User: Which surface of adenosylcobinamide kinase from Thermoactinomycetaceae does this 63-residue minibinder cover?

Target: MIRLVTGGIRSGKSKYAEELAHQLGSRVCYVATGVITDQEMENRVKRHQQRRPENWRVLEESVCLAESVKQVKEPVLLIDCLSTWTTNRLMELSPEQTDADQGEFERKMGEEAGELVQALQGKEAVIVTSETGLGGIQVSKIGRMFQDALGTVNQKVAASADEVWMTVAGVPWRVKG

Starting binder: MSKEMLKYIGQNLKMGTELHETKEDRERMNRIVKDEFGEPFDYYMERPDAHDRLYNRIHRMLH

A model of the two together, with the target as the first chain:
């Protein structure tokens, strides 16, 4: 079962996603897509000790999300987050690939979102993402590439998700399921 | 500056304050960016042209 949690800045989406994962079982793999320095990891651990059980395995994967998820043995995954994953993948393109892009990045990210959903079959998954377009209009090519790709990723995952939640000011709202 | 930190700054530029769970996280990012690039993180977030130039600079530094 796939549960997608979306929301805006400081909406409480990560906190709610952690609560959902905790309710699903005791063996959780926390899949971190963010690039985290040692100092940032310590700060996050301190803030999450009240919410996240210490026995959750942490898997750091910034790029190869679907491949890494296939190898996870825990029955519950918490994936945090698709937005950062999309940023990481965008940053892998050379300046030349970025300048020449005519929708290839968006299509590739859509395909990889499909692969992620496939890899999650038979598992309990809570997936965190961000709403696109809530931060205004992107005027640069790179900004539009990010916005388009994340929008496509979110739509692909949401279409296959059993539940979609939107957090608003710390209040979760089930939009689908 | 390490490649990991450059990637982290790039993520923050695209994600905005979403990655900042506390005000202290935001203030730290402001200091890091100011020390390396001359202006605080918030300066770039408020000025779309400056934001895109910094992102492109970081992107090139990573490649």
């Amino acid at each position: 079962m796939i549960r997608l949690v979306t929301g805006g800045i400081r909406s409480g989406k990560s906190k709610y996603a952690e609560e959902l994962a905790h309710q699903l079982g005791s063996r959780v793999c926390y899949v971190a897509t963010g690039v985290i320095t040692d100092q940032e990891m310590e700060n996050r651990v301190k803030r999450h000790q009240q919410r996240r059980p210490e026995n959750w395995r942490v898997l750091e994967e910034s790029v190869c999300l679907a491949e890494s998820v296939k190898q996870v043995k825990e029955p519950v995954l918490l994936i945090d987050c698709l937005s950062t994953w999309t940023t990481n993948r965008l940053m892998e393109l050379s300046p030349e690939q970025t300048d020449a892009d005519q929708g290839e990045f968006e299509r590739k990210m859509g395909e990889e979102a499909g692969e992620l959903v496939q890899a999650l079959q038979g598992k309990e998954a809570v997936i965190v993402t961000s709403e696109t377009g809530l931060g205004g209009i992107q005027v640069s090519k790179i900004g539009r590439m990010f916005q388009d790709a994340l929008g496509t990723v979110n739509q692909k995952v949401a279409a296959s998700a059993d539940e979609v939640w939107m957090t608003v000011a710390g209040v979760p709202w089930r939009v689908k399921g | 500056m390490s490649k990991e930190m450059l990637k982290y700054i790039g993520q923050n530029l695209k994600m905005g304050t979403e990655l900042h769970e506390t005000k202290e996280d935001r203030e730290r990012m402001n200091r890091i960016v100011k020390d390396e690039f001359g202006e605080p993180f918030d300066y770039y977030m408020e000025r779309p042209d400056a934001h895109d130039r910094l992102y492109n600079r970081i992107h090139r530094m990573l490649h």

Expert: The modelled site spans helices and loops, with basic residues such as Arg10, Lys13 and Arg51 and nonpolar ones such as Leu90, Ile142 and Phe146. All structures and effects on binding here are computed, not measured. Each mutant is built on and compared with the running best, initially your starting binder.

User: I'm planning to introduce M15L. What happens to binding?

Expert: Predicted binding stays put. Neither version has a reliable pose, so there are no contacts to interpret.

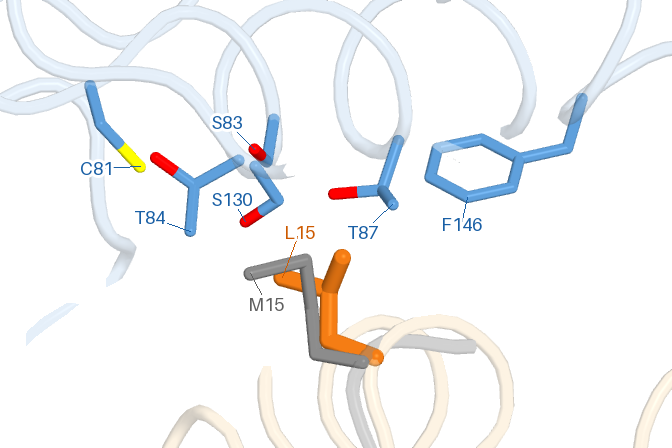
M15L near target Ser83 and Phe146, with the old side chain gray, the new one orange and target residues blue. Dashes in these pictures mark polar contacts in a single prediction; only those that persist from model to model count as bonds in the text.

User: Does Y8H strengthen binding?

Expert: No, predicted binding stays about the same. The ring becomes smaller and more polar, and the binder's placement remains uncertain.

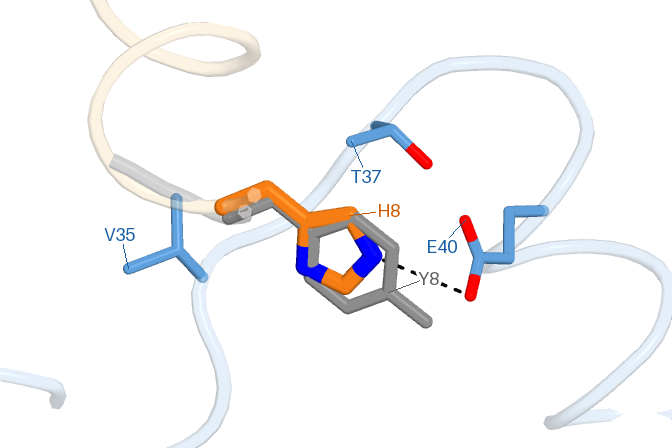
Y8H with target Val35, Thr37 and Glu40.

User: What would you expect from Q11I?

Expert: Expect weaker binding, likely. Isoleucine lacks glutamine's hydrogen-bonding amide, but without a dependable pose the cause is unclear.

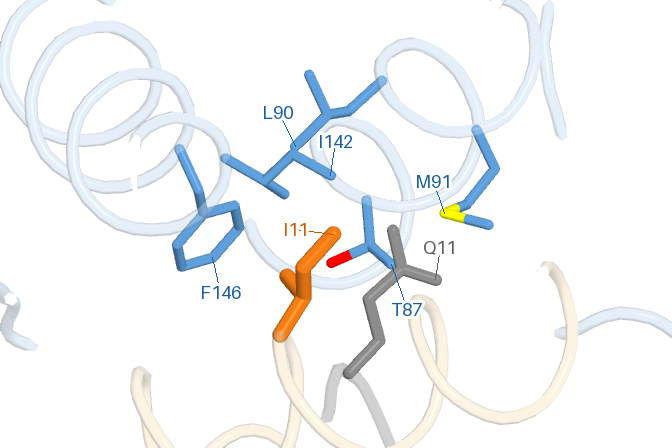
Q11I near target Thr87 and Met91, with the old binder overlaid on the new pose.

User: How does K23D change affinity?

Expert: It raises predicted affinity greatly, making this mutant the running best. The binder now has a well-defined pose, yet its Asp23 makes no consistent target contact. Reversing the charge may suit the site's basic residues from a distance.

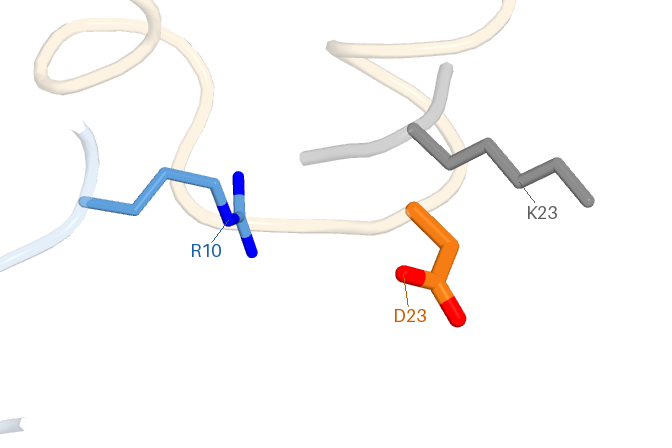
K23D with target Arg10.

User: What happens if I introduce Y8L?

Expert: Predicted binding decreases sharply. Binder Tyr8 rests against target Thr37 and Met41 and hydrogen-bonds to Arg44, whereas leucine only grazes Val35, and the pose shifts. This spot seems to suit a ring bearing a polar group.

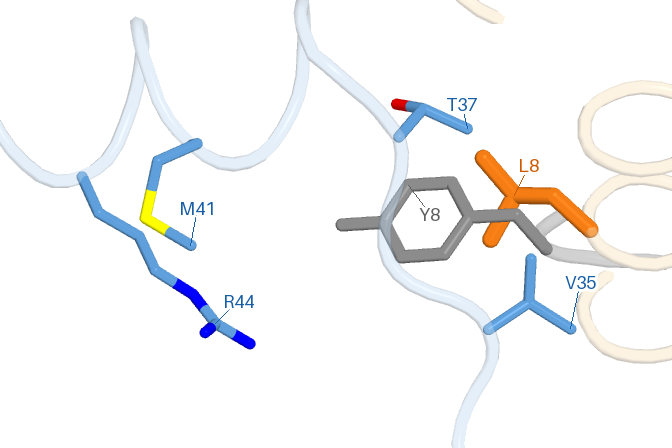
Y8L with target Val35, Thr37, Met41 and Arg44.

User: Does M5W strengthen binding?

Expert: No, predicted binding gets much weaker. Binder Met5 lies against target Met41, while tryptophan meets Thr37 instead. Among other changes, binder Glu18 loses its hydrogen bond to the backbone of target Gly12. The bulky ring may disturb how the first helix sits.

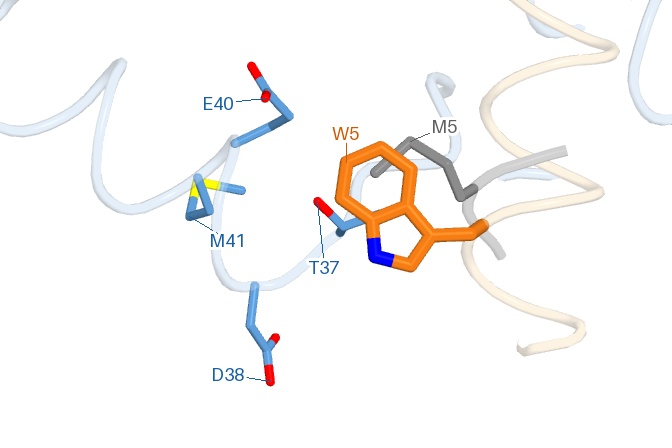
M5W with target Thr37 and Met41.

User: What would you expect from G16V with E21Q?

Expert: Expect weaker binding. In the binder's loop, Val16 contacts target Ile9 more fully than glycine does, but neutral Gln21 gives up the salt bridge to target Arg51. Another, between binder Asp25 and target Arg47, also disappears. Lost charge pairing is a plausible cause, though neither substitution is isolated.

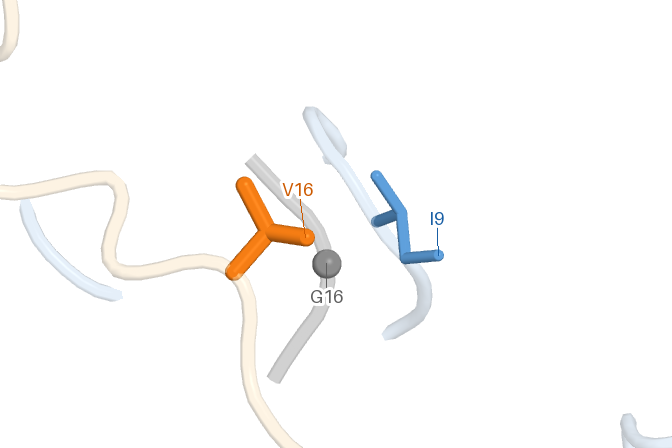
G16V with target Ile9.

User: How do R31V and Y55L together change affinity?

Expert: They lower predicted affinity greatly, leaving no reliable pose. Beforehand, binder Arg31 only brushes target Glu40, while Tyr55, in the binder's fourth helix, hydrogen-bonds to target Thr87 and nestles against Leu90, Met91 and Ile142. Losing the tyrosine looks costlier, but the effects cannot be separated.

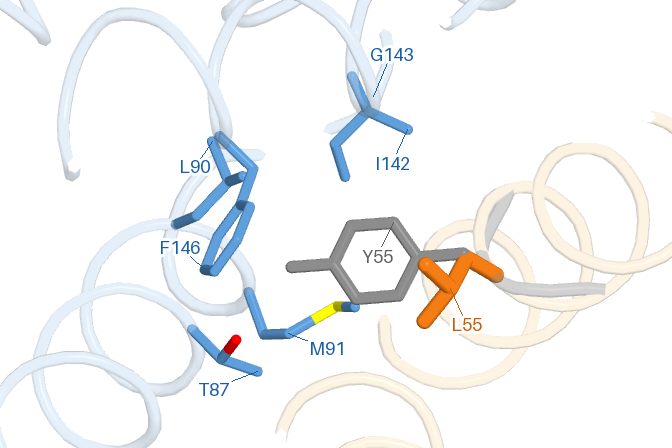
Y55L overlaid on the earlier pose, with target Thr87, Leu90, Met91 and Ile142.

User: I'm planning K14L. What happens to binding?

Expert: Predicted binding increases, and K14L joins K23D in the running best. In the binder's first helix, Lys14 contacts only target Phe146; leucine also reaches Thr87, Leu90 and Ile142. This largely nonpolar patch probably prefers a hydrocarbon to a charge. The pose shifts too, letting binder Gln11 hydrogen-bond to target Thr87.

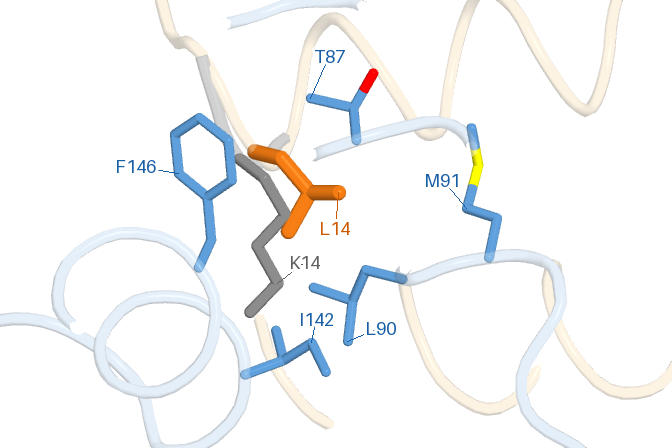
K14L near target Leu90, Ile142 and Phe146, with the old binder overlaid on the new pose.

User: Does H20V strengthen binding?

Expert: No, modelled binding stays about the same. This binder loop position skims target Arg10 as histidine and Ile9 as valine, so neither seems to contribute much.

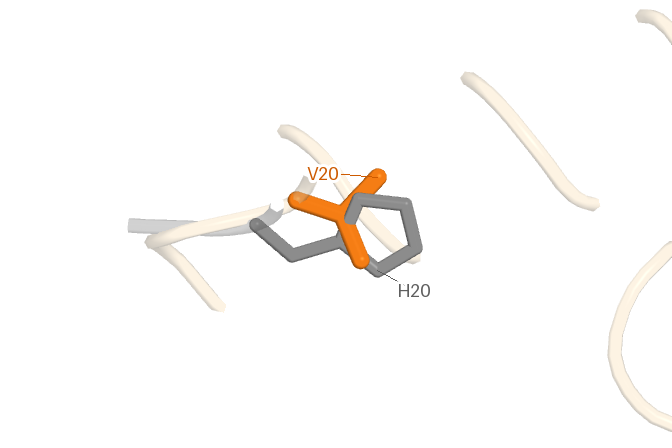
H20V, with no target residue close enough to draw.

User: What would you expect from M29I?

Expert: Expect roughly unchanged binding. Neither side chain at this position in the binder's second helix keeps contact with the target.

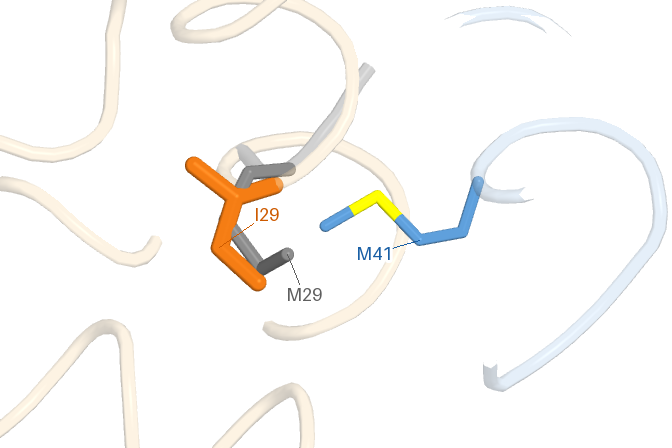
M29I with target Met41.

User: How does M5I with D52Q change affinity?

Expert: Predicted affinity is essentially unchanged. Binder residue 5 now just skirts target Thr37 in either form. Binder Gln52 keeps aspartate's hydrogen bonds to the backbone of target Lys141 and Ile142, suggesting that accepting these bonds matters more than carrying a charge.

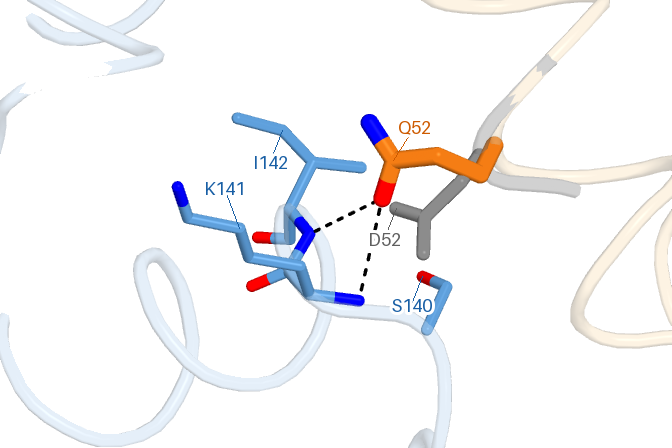
D52Q with target Ser140, Lys141 and Ile142.

User: What happens if I combine M15L and E18H?

Expert: Predicted binding holds steady. Binder Leu15 retains methionine's contacts with target Ser83, Thr87 and Phe146, though not Thr84. Binder His18 loses glutamate's salt bridge to target Lys13 but still hydrogen-bonds to Ser130. The bridge may be dispensable, unless the substitutions offset each other.

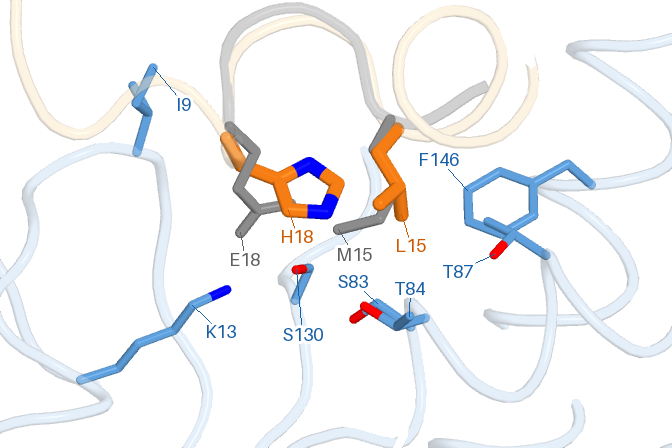
M15L and E18H with target Lys13, Ser83, Ser130 and Phe146.

User: Does H51Y strengthen binding?

Expert: No, predicted binding gets weaker. His51, in the binder's fourth helix, both touches and hydrogen-bonds to target Ser140. Tyrosine keeps only the packing. Binder Asp52 picks up a bond to that serine, which apparently does not compensate.

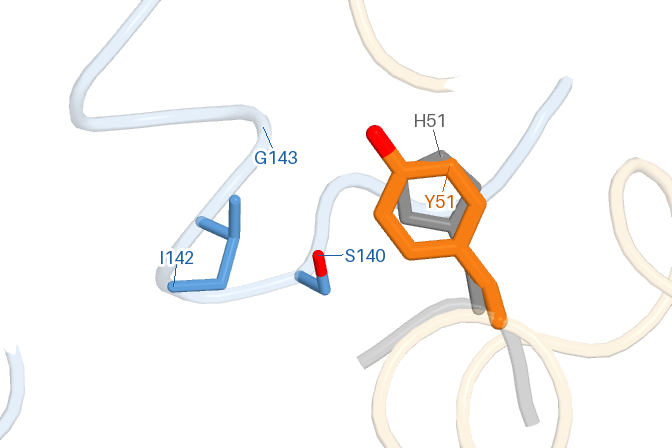
H51Y with target Ser140 and Ile142.

User: What would you expect from H20L with H59S?

Expert: Expect stronger binding, so both enter the running best. Binder residue 20 still only grazes target Arg10. Binder His59 hydrogen-bonds to the backbone of target Met91 and Leu93, whereas serine retains just the Pro95 contact. Binder His63 moves its hydrogen bonding from those same backbones to that of target Glu92. The smaller serine may let the binder's end resettle, but the contacts neither clearly explain the gain nor assign it to one substitution.

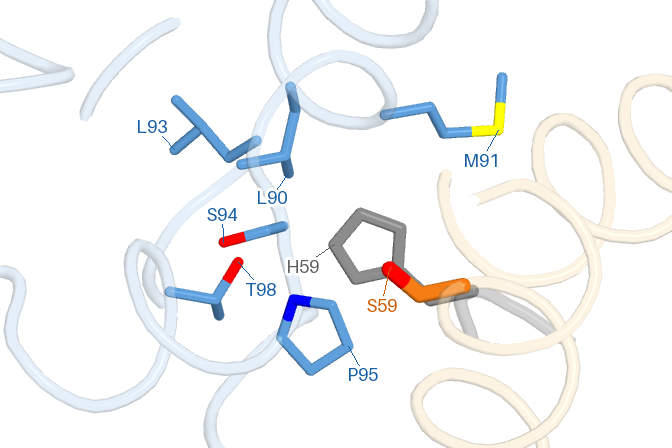
H59S with target Met91, Leu93 and Pro95.

User: How does H51A change affinity?

Expert: It lowers predicted affinity. Alanine loses both the packing and the hydrogen bond with target Ser140, and binder Asp52 lets go of target Lys141. Since larger and smaller replacements both fare worse, histidine's hydrogen bond probably matters.

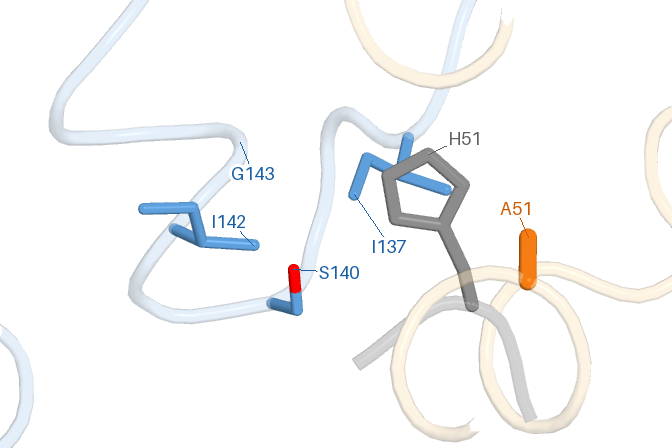
H51A with target Ser140 and Ile142.

User: I'm planning E4Q. What happens to binding?

Expert: Predicted binding stays put. Binder Glu4 lightly touches target Ile36 and Thr37, and glutamine sits more firmly against Thr37. Contacts gained and lost elsewhere may cancel out.

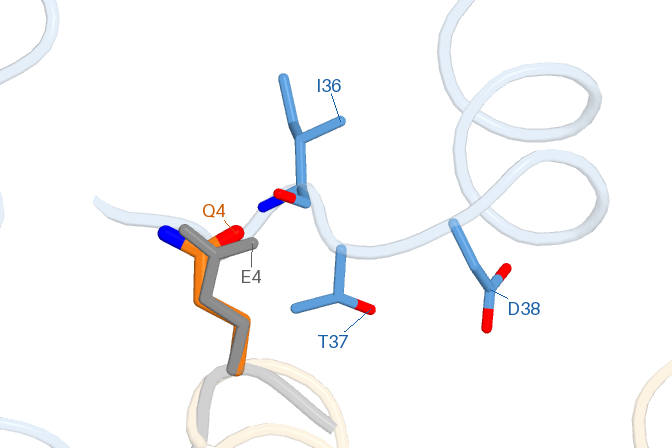
E4Q with target Ile36, Thr37 and Asp38.

User: Which design ranks highest overall?

Expert: The mutant carrying K14L, H20L, K23D and H59S, which has a confidently modelled interface and is predicted to bind far better than the start.

Its sequence: MSKEMLKYIGQNLLMGTELLETDEDRERMNRIVKDEFGEPFDYYMERPDAHDRLYNRISRMLH

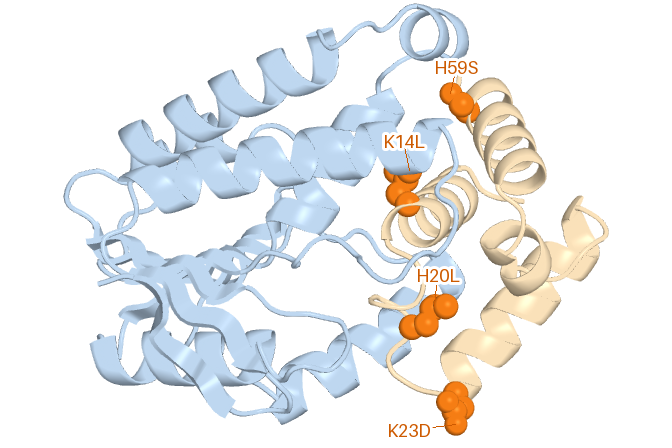
The whole final complex, with the target pale blue, the binder pale orange and side chains that differ from the start as orange spheres.

User: What does this target want from a binder?

Expert: The predictions favor a nonpolar center: binder Leu14 against target Leu90, Ile142 and Phe146, methionine or leucine at binder position 15, and probably binder Tyr55 over target Met91 and Ile142. They also favor binder Tyr8 beside target Ile36 and Thr37.

Around that center, they favor polar partners: binder Gln11 for target Thr87 and Asn88, binder His51 for target Ser140, and hydrogen-bonding side chains at binder positions 18 and 52 for target Ser130 and the Lys141–Ile142 backbone, respectively. Negative charge is preferred at binder position 23, and probably at 21, opposite target Arg51. Binder Leu20 and Ser59 are supported only as a pair.

In the binder, the predictions argue against lysine at 14 or 23, tryptophan at 5, leucine at 8, isoleucine at 11, tyrosine or alanine at 51, and the pairs G16V with E21Q and R31V with Y55L.